# Designing a nanobody against Immunity protein 8

The target is Immunity protein 8 from Eubacteriales: MEDIFYLSTKKINVKDINKIAEKVNVKSTFIPKTLDVLEIEYCDGITASWFNMSLCEFQEPEDEKFLNDNKIEAVFCISHHPRNLKIIMPHIKNVLKEYGGWIGNDNEKFQPWFNLENIESFEYQI

The starting nanobody, numbered sequentially along its chain, is: QVQLVESGGGSVQAGGSLRLSCAASGTTSSIEIMGWFRQAPGKEREGVAALRIAKGRSYYADSVKGRFTVSLDNAKNTVYLQMNSLKPEDTALYYCAADNDDSLSFFLGAGIDYWGQGTQVTVSA

In silico complex, binder last:
């Protein structure tokens, strides 16, 4: 499993991400009662989880400063199998179309960032 | 090759506090994420808190946010769960868990490499 991040300046919850998943006709979705997560089966055996991260759970001062400086209001951690990312990408692109924002990596300051305009550069790396 | 030993469980009145400890031993350098799960009688085991070791980032179940804090002592290879404002609903067997994959899918509880034996927490009304 690997993690990538969706970052947005808009206040977004798991139900908003689920609404976009419905538009791209994923096989099934599930929102557990005990976790702030959207679990998705995109097609047979191809799954990912979108964890809505509380901004107060970022304990590192550098992360808090980064999020505040960039006016980030939502961070989703997308946990996926690396080989499945191409199948997930249509959902990601539609989220970027609806709410703007970026896909970031599991690195310092989530770098590198990709928005809707340059997301194809990210796709070539997978 | 990794052993996890929990301690610090016990009985407390509602509104009280407990601190759980989980000491890791063996080949601990491969561990990327550690956390806590709980299972109440007749219920499914659920994720409570997790800490990504290299990033120092923590995650919590909605039911414990603001009351529980997960932390790590690198020198002792020990993860802690500070539990404040305890409620009778927090009564459960608490398990320490650790995994070599650095992913939040850990919180779903599937495919986890290492589990402790559990420590009982009981909260009286």
């Amino acid at each position: 499993m690997e993690d990538i991040f969706y970052l947005s300046t808009k206040k977004i919850n798991v139900k908003d991400i689920n609404k976009i998943a419905e538009k791209v006709n994923v096989k099934s979705t599930f929102i557990p009662k005990t976790l702030d997560v959207l679990e998705i089966e995109y097609c047979d055996g191809i799954t990912a989880s979108w964890f809505n991260m509380s901004l107060c759970e970022f304990q590192e001062p550098e992360d808090e400063k980064f999020l505040n400086d960039n006016k980030i209001e939502a961070v989703f951690c997308i946990s996926h199998h690396p080989r499945n990312l191409k199948i997930i990408m249509p959902h990601i692109k539609n989220v970027l179309k609806e709410y703007g924002g970026w896909i970031g990596n599991d690195n310092e300051k989530f770098q590198p960032w990709f928005n809707l305009e340059n997301i194809e550069s990210f796709e070539y790396q997978i | 090759q990794v052993q996890l030993v929990e301690s610090g469980g016990g009985s407390v009145q509602a509104g009280g506090s407990l601190r759980l400890s989980c000491a890791a031993s063996g080949t601990t350098s491969s561990i990327e994420i550690m956390g806590w799960f709980r299972q109440a009688p007749g219920k499914e085991r659920e994720g409570v808190a997790a800490l990504r070791i290299a990033k120092g980032r923590s995650y919590y179940a909605d039911s414990v946010k603001g009351r529980f804090t997960v932390s790590l002592d690198n020198a002792k290879n020990t993860v802690y769960l500070q539990m404040n404002s305890l409620k009778p609903e927090d009564t459960a067997l608490y398990y320490c868990a650790a995994d070599n994959d650095d992913s939040l899918s850990f919180f779903l509880g599937a495919g986890i490499d290492y589990w402790g034996q559990g420590t009982q927490v009981t909260v009286s009304a």

All structures and binding outcomes here are computed predictions, not laboratory measurements.

## The CDR2 and CDR3 loops

What does Ser58Thr+Ser103His do to the starting design, our first baseline? In the binder's CDR2, Ser58 hydrogen-bonds to target Gln59. In its CDR3, Ser103 rests against target Met1 and hydrogen-bonds to target Asp3.

Predicted binding is weaker, and the baseline stays. The variant has no reliable modelled pose. Larger side chains may disrupt the serines' hydrogen bonds, but either change could be responsible.

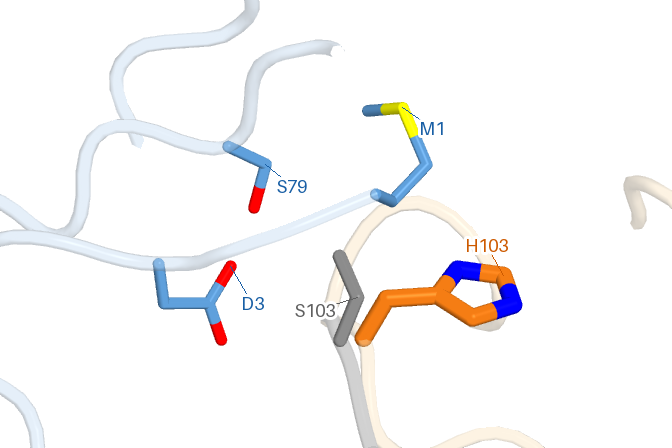
Ser103His beside target Met1, Asp3 and Ser79, with the old side chain in gray, the new one in orange and target residues in blue. These views use one predicted model apiece and draw its polar contacts as dashes; the description keeps to bonds found in a majority of the models.

How does Arg52Lys+Gly56Ile fare in CDR2? Binder Arg52 forms salt bridges with target Asp3 and Asp106, while binder Gly56 only grazes target Glu60.

Predicted affinity is higher, and the pair enters the baseline. Lys52 keeps the salt bridges, and Ile56 finds no stable partner. Lysine may fit between the acids better, or isoleucine may restrict a flexible loop, but this round cannot separate their effects.

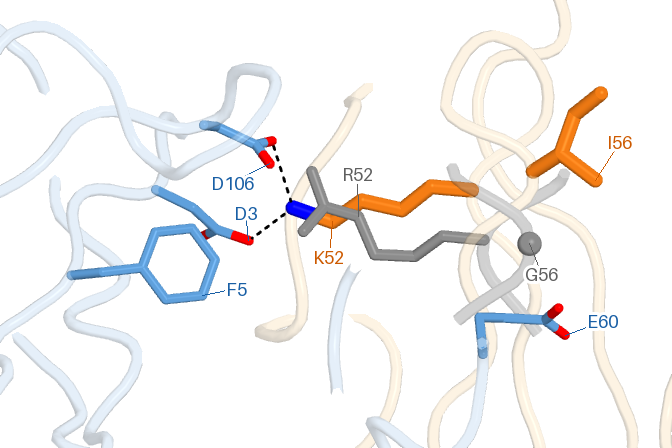
Arg52Lys+Gly56Ile with target Asp3, Phe5, Glu60 and Asp106.

## Around the target's Asp3 and Phe51

What happens with Ser103Arg? In the new baseline, binder Ser103 lies against target Met1 and hydrogen-bonds to target Asp3 and Ser79.

The variant underperforms in silico and is dropped. Arg103 still touches Met1 but loses the hydrogen bonds, although binder Arg57 gains one to the backbone of target Asn107. Arginine is probably too long to use the partners that serine reaches.

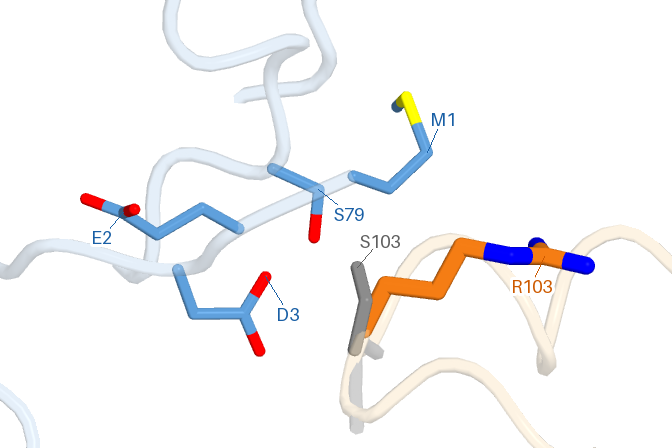
Ser103Arg with target Met1, Glu2, Asp3 and Ser79.

And Ser103Lys? It puts a flexible chain ending in an amine where the binder's serine meets target Met1, Asp3 and Ser79.

Predicted binding is much weaker, so serine stays. No dependable pose emerges. A nearby acid is apparently not enough to make a long, positive side chain fit.

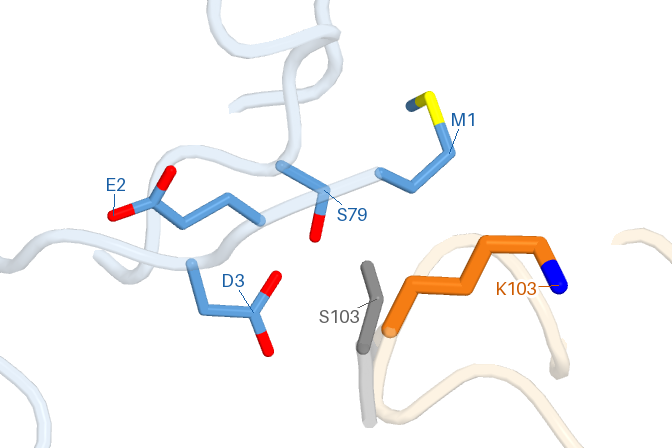
Ser103Lys with target Met1, Glu2, Asp3 and Ser79.

What follows from Leu104Thr, one step along CDR3? Binder Leu104 packs against target Phe51 and Cys77, and its backbone hydrogen-bonds to target Asp3.

Predicted affinity is lower, and leucine is kept. Thr104 retains the backbone bond and the Phe51 contact, and adds a hydrogen bond to Asp3. However, it no longer reaches Cys77, and binder Arg57 leaves target Phe58. The polar gain probably cannot repay the lost hydrophobic packing.

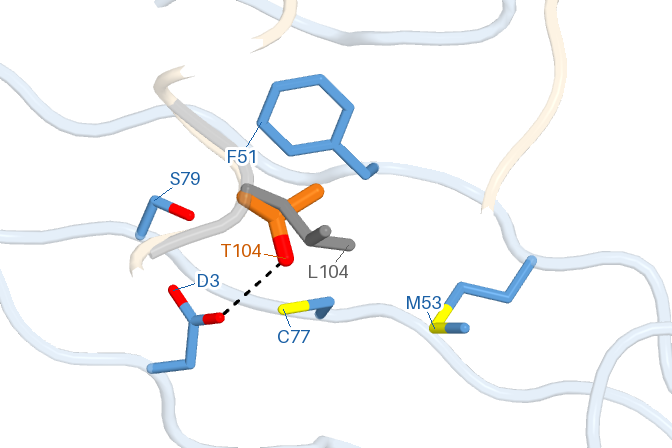
Leu104Thr with target Asp3, Phe51, Met53, Cys77 and Ser79.

How does Ser58Gly+Asp102Phe compare with the baseline? Binder Ser58 now just brushes target Glu57, and binder Asp102, in CDR3, sits near the like charge of target Asp106.

The pair underperforms badly in silico and is discarded. Gly58 has only glancing contact with target Glu57 and Gln59, as does Phe102 with target Met1, Glu2 and Asp3. Glycine may loosen CDR2, or the ring may suit these acidic surroundings poorly, and neither change is tested alone.

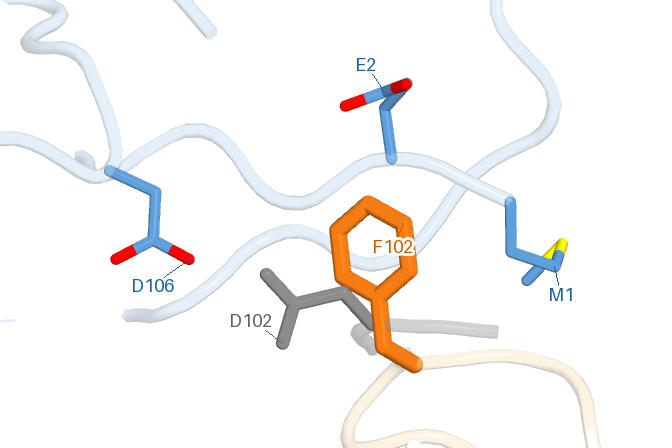
Asp102Phe with target Met1, Glu2 and Asp106.

What is the effect of Phe107Glu? The binder's Phe107, in CDR3, leans on target Leu35.

Predicted affinity is far lower, and the baseline stands. The complex cannot be modelled with confidence. A carboxylate is costly to strip of water, and a hydrophobic neighbour such as leucine likely offers nothing in return.

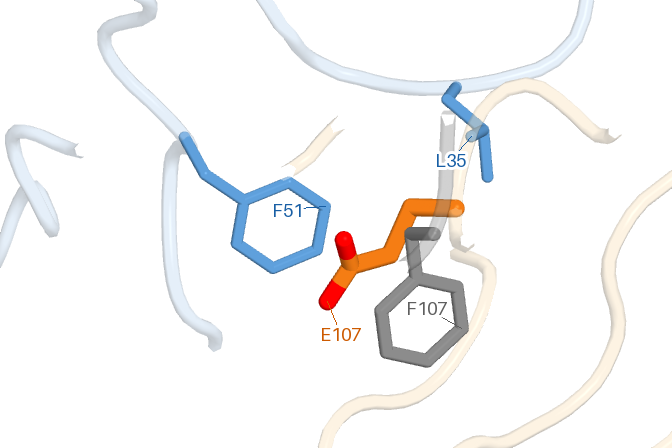
Phe107Glu with target Leu35 and Phe51.

What does a charge reversal, Asp102Arg, do? The binder's aspartate lies close to target Asp106, also negative.

Predicted binding is about the same, and the change is not adopted. Arg102 forms a salt bridge with target Glu2. Binder Lys55 and Arg57 gain hydrogen bonds to target Asn107, and binder Asp101 meets target Met1. These contacts do not explain the tie, though the original repulsion may simply cost little.

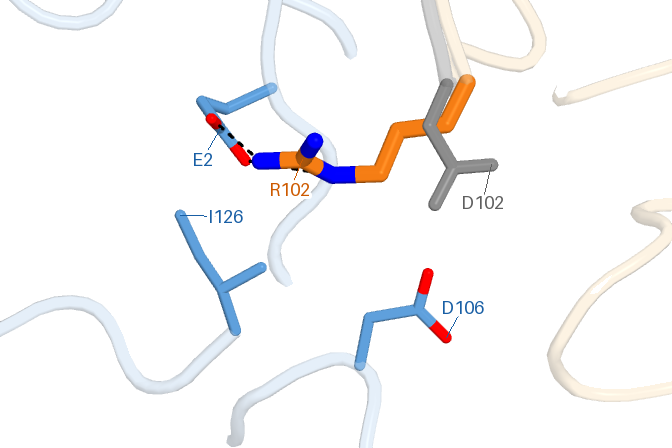
Asp102Arg with target Glu2, Asp106 and Ile126.

How does Ser103Leu behave? It puts a nonpolar side chain where the binder's serine touches target Met1 and hydrogen-bonds to target Asp3 and Ser79.

Predicted binding is far weaker, and serine again remains. The variant has no trustworthy pose. Leucine cannot make serine's side-chain hydrogen bonds and, like the other replacements here, is larger, which suggests a tight site suited to a small hydroxyl.

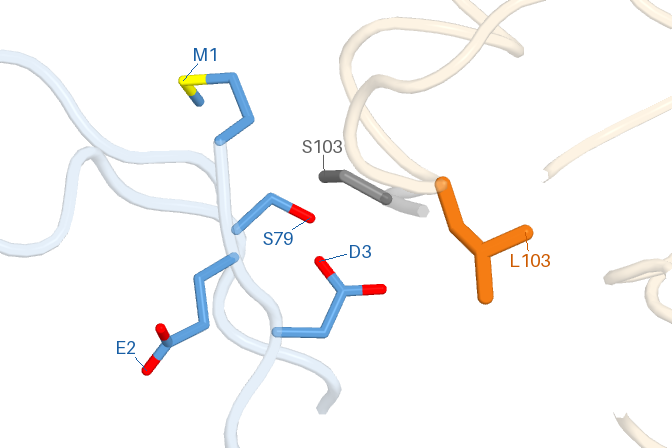
Ser103Leu, laid onto the earlier design's pose, with target Met1, Glu2, Asp3 and Ser79.

## Around the target's Glu57 and Asp106

What comes of Tyr59His in CDR2? Binder Tyr59 rests on target Met53.

This variant outperforms the baseline in silico and replaces it. His59 packs against target Glu57 and hydrogen-bonds to it. Nearby, binder Lys55 meets target Asn107, binder Ile56 settles on target Glu60, and binder Arg57 bonds to the Asn107 backbone. The smaller ring probably supplies a well-placed donor and lets the loop sit closer.

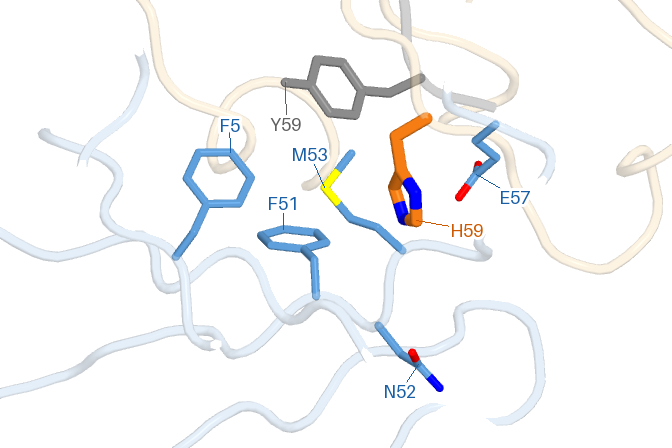
Tyr59His with target Phe5, Phe51, Asn52, Met53 and Glu57.

What about Asp102Tyr on this baseline? Binder Asp102 still lies near the negative charge of target Asp106.

Predicted affinity is much lower, so aspartate stays. Tyr102 packs against target Glu2. Binder Lys55 trades its packing on target Asn107 for a hydrogen bond, and binder Ile56 loses target Glu60. Alongside the earlier phenylalanine variant, this suggests that a rigid ring fits poorly where flexible arginine is tolerated.

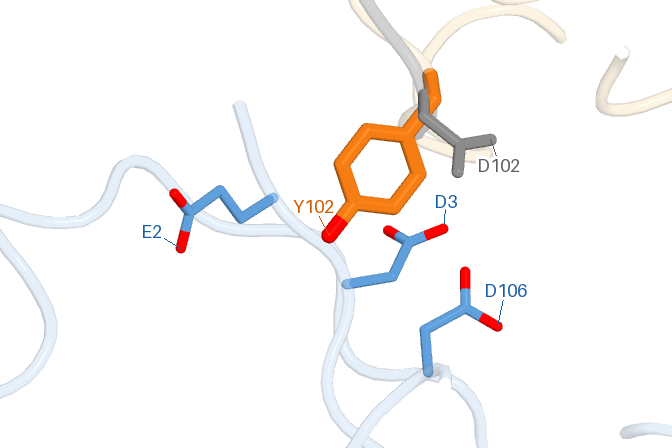
Asp102Tyr with target Glu2, Asp3 and Asp106.

How does the interface respond to Arg57Asn in CDR2? Binder Arg57 forms salt bridges with target Asp63 and Asp106, hydrogen-bonds to the backbone of target Asn107 and lies against target Phe110.

The variant underperforms by a wide margin in silico and is set aside. Asn57 merely skims target Glu57, Phe58 and Asp106. Binder Lys55 and His59 also lose their packing on target Asn107 and Glu57, respectively. Short, neutral asparagine seems to lack the reach and charge that anchor this loop.

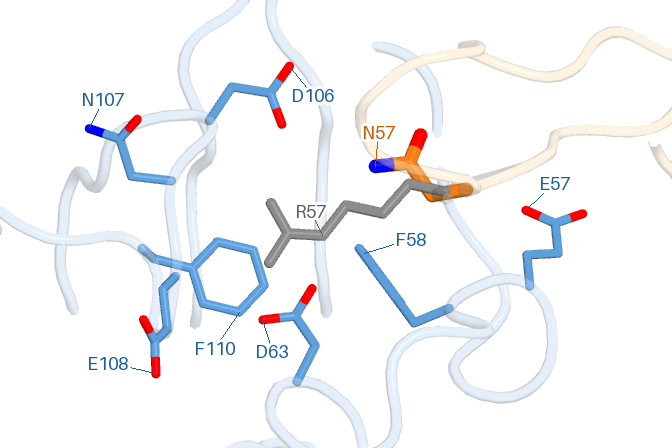
Arg57Asn with target Glu57, Phe58, Asp63, Asp106, Asn107, Glu108 and Phe110.

## Around the target's Met1 and Phe51

What does Ser105Arg do in CDR3? Binder Ser105 touches target Met1 and makes a backbone hydrogen bond with target Ser79.

Predicted affinity is essentially unchanged, and the baseline keeps serine. Arg105 holds on to Met1 but not the Ser79 bond. Binder His59 gains contact with target Met53, while binder Lys55 loses target Asn107. The position appears to have room for a long side chain, with gains and losses roughly cancelling.

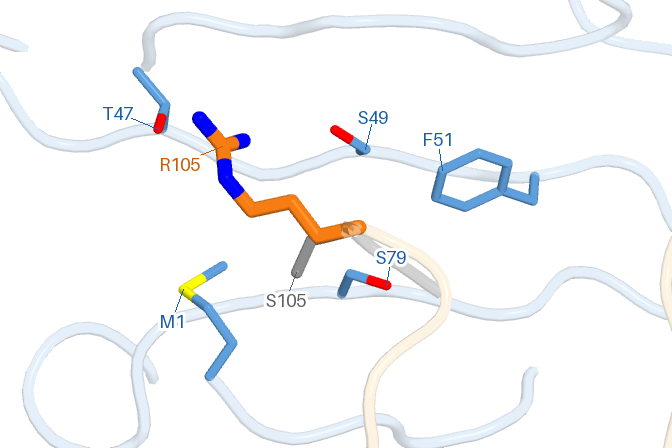
Ser105Arg with target Met1, Thr47, Ser49, Phe51 and Ser79.

Where does Lys52Gln+Ser105Thr lead? Binder Lys52 pairs with target Asp3 and Asp106, and binder Ser105 contacts target Met1 and Ser79.

Predicted binding is much weaker, and neither change is kept. Gln52 only brushes Asp3, and Thr105 makes faint contact with target Met1, Phe51 and Ser79. Binder Lys55 shifts from target Asn107 to a salt bridge with Asp106, binder Ile56 leaves target Glu60, and binder Arg57 loses its bridge to target Asp63. The missing charge is a plausible cause, but threonine's branching could also contribute.

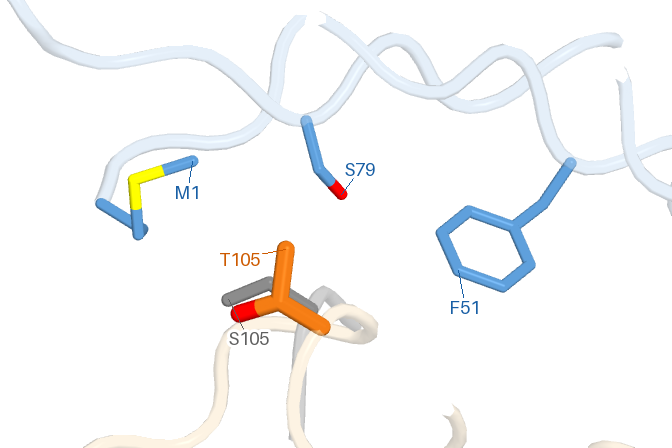
Ser105Thr with target Met1, Phe51 and Ser79.

What happens with the isomer swap Leu104Ile? Binder Leu104 now nestles against target Phe51, Met53 and Cys77, with its backbone bonded to target Asp3.

Predicted affinity is far lower, and leucine stays. Ile104 keeps these contacts except Met53, which binder His59 picks up, and binder Lys55 again moves from target Asn107 to Asp106. Next door, binder Ser105 loses both target Met1 and Ser79. Isoleucine, like threonine, branches next to the backbone, a shape that may fit this site poorly.

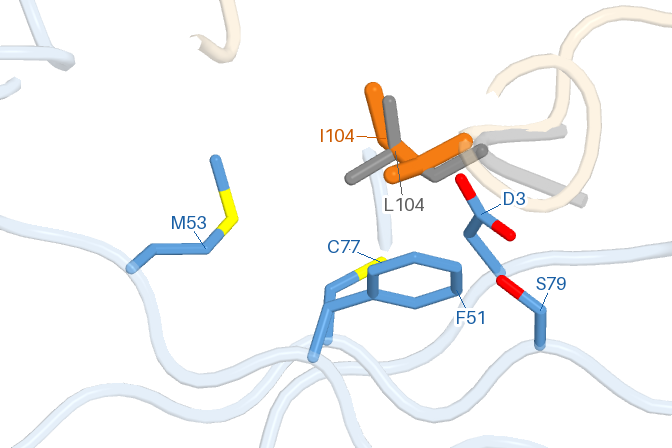
Leu104Ile with target Asp3, Phe51, Met53, Cys77 and Ser79.

How does Phe107Leu fare? Binder Phe107 now packs against target Leu35 and Phe51.

Predicted binding is stronger, and the change joins the baseline. Leu107 touches those residues only lightly, so its contacts do not explain the gain. Given the glutamate result, a smaller side chain that remains hydrophobic may let the rest of CDR3 settle better.

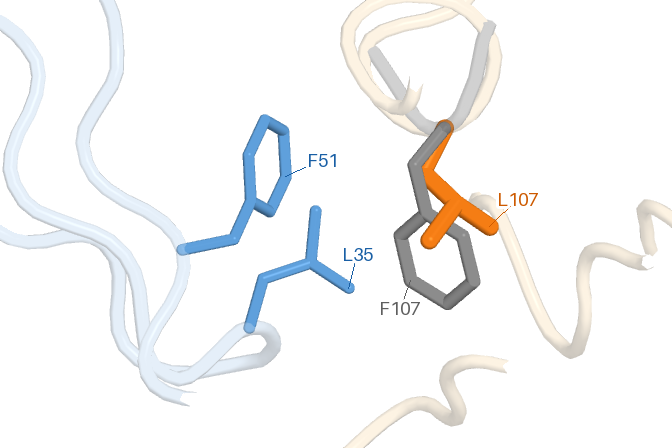
Phe107Leu with target Leu35 and Phe51.

## What the target wants from a binder

The best design carries Arg52Lys+Gly56Ile+Tyr59His+Phe107Leu. It has a confidently modelled interface and far higher predicted affinity than the start.

Its sequence is: QVQLVESGGGSVQAGGSLRLSCAASGTTSSIEIMGWFRQAPGKEREGVAALKIAKIRSHYADSVKGRFTVSLDNAKNTVYLQMNSLKPEDTALYYCAADNDDSLSFLLGAGIDYWGQGTQVTVSA

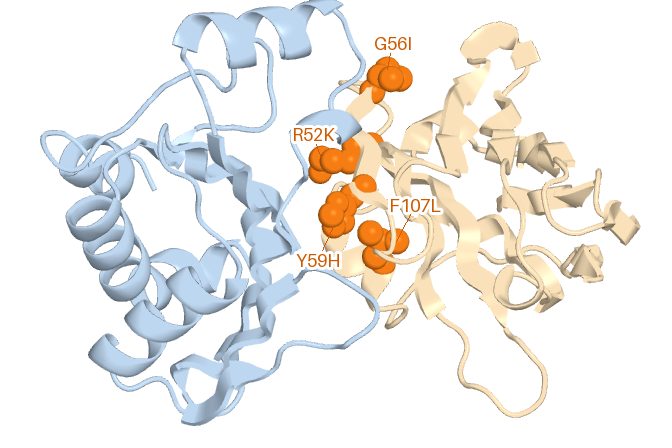
The final complex, with the target in pale blue, the binder in pale orange and the side chains that differ from the start as orange spheres.

In CDR2, the predictions favor long, positive side chains facing the target's acids: Lys52 for target Asp3 and Asp106, and Arg57 for target Asp63 and Asp106. Lysine at 52 is supported only together with Ile56. Binder position 59 favors histidine, a compact ring that can hydrogen-bond to target Glu57. Binder Lys55, Tyr60 and Leu108 also contact the target, at Glu108, Glu57 and Phe51 respectively, but are never varied.

In CDR3, the predictions favor precise shape. Position 103 suits a small serine bonded to target Asp3 and Ser79, and position 104 suits leucine against target Phe51, Met53 and Cys77. At 107, leucine is preferred to phenylalanine. Positions 102 and 105 accept arginine without benefit.

The predictions argue against bulk at binder position 103, threonine or isoleucine at 104, an aromatic ring at 102, an acid at 107 and a short, neutral residue at 57. An added hydrogen bond or salt bridge does not by itself ensure stronger predicted binding.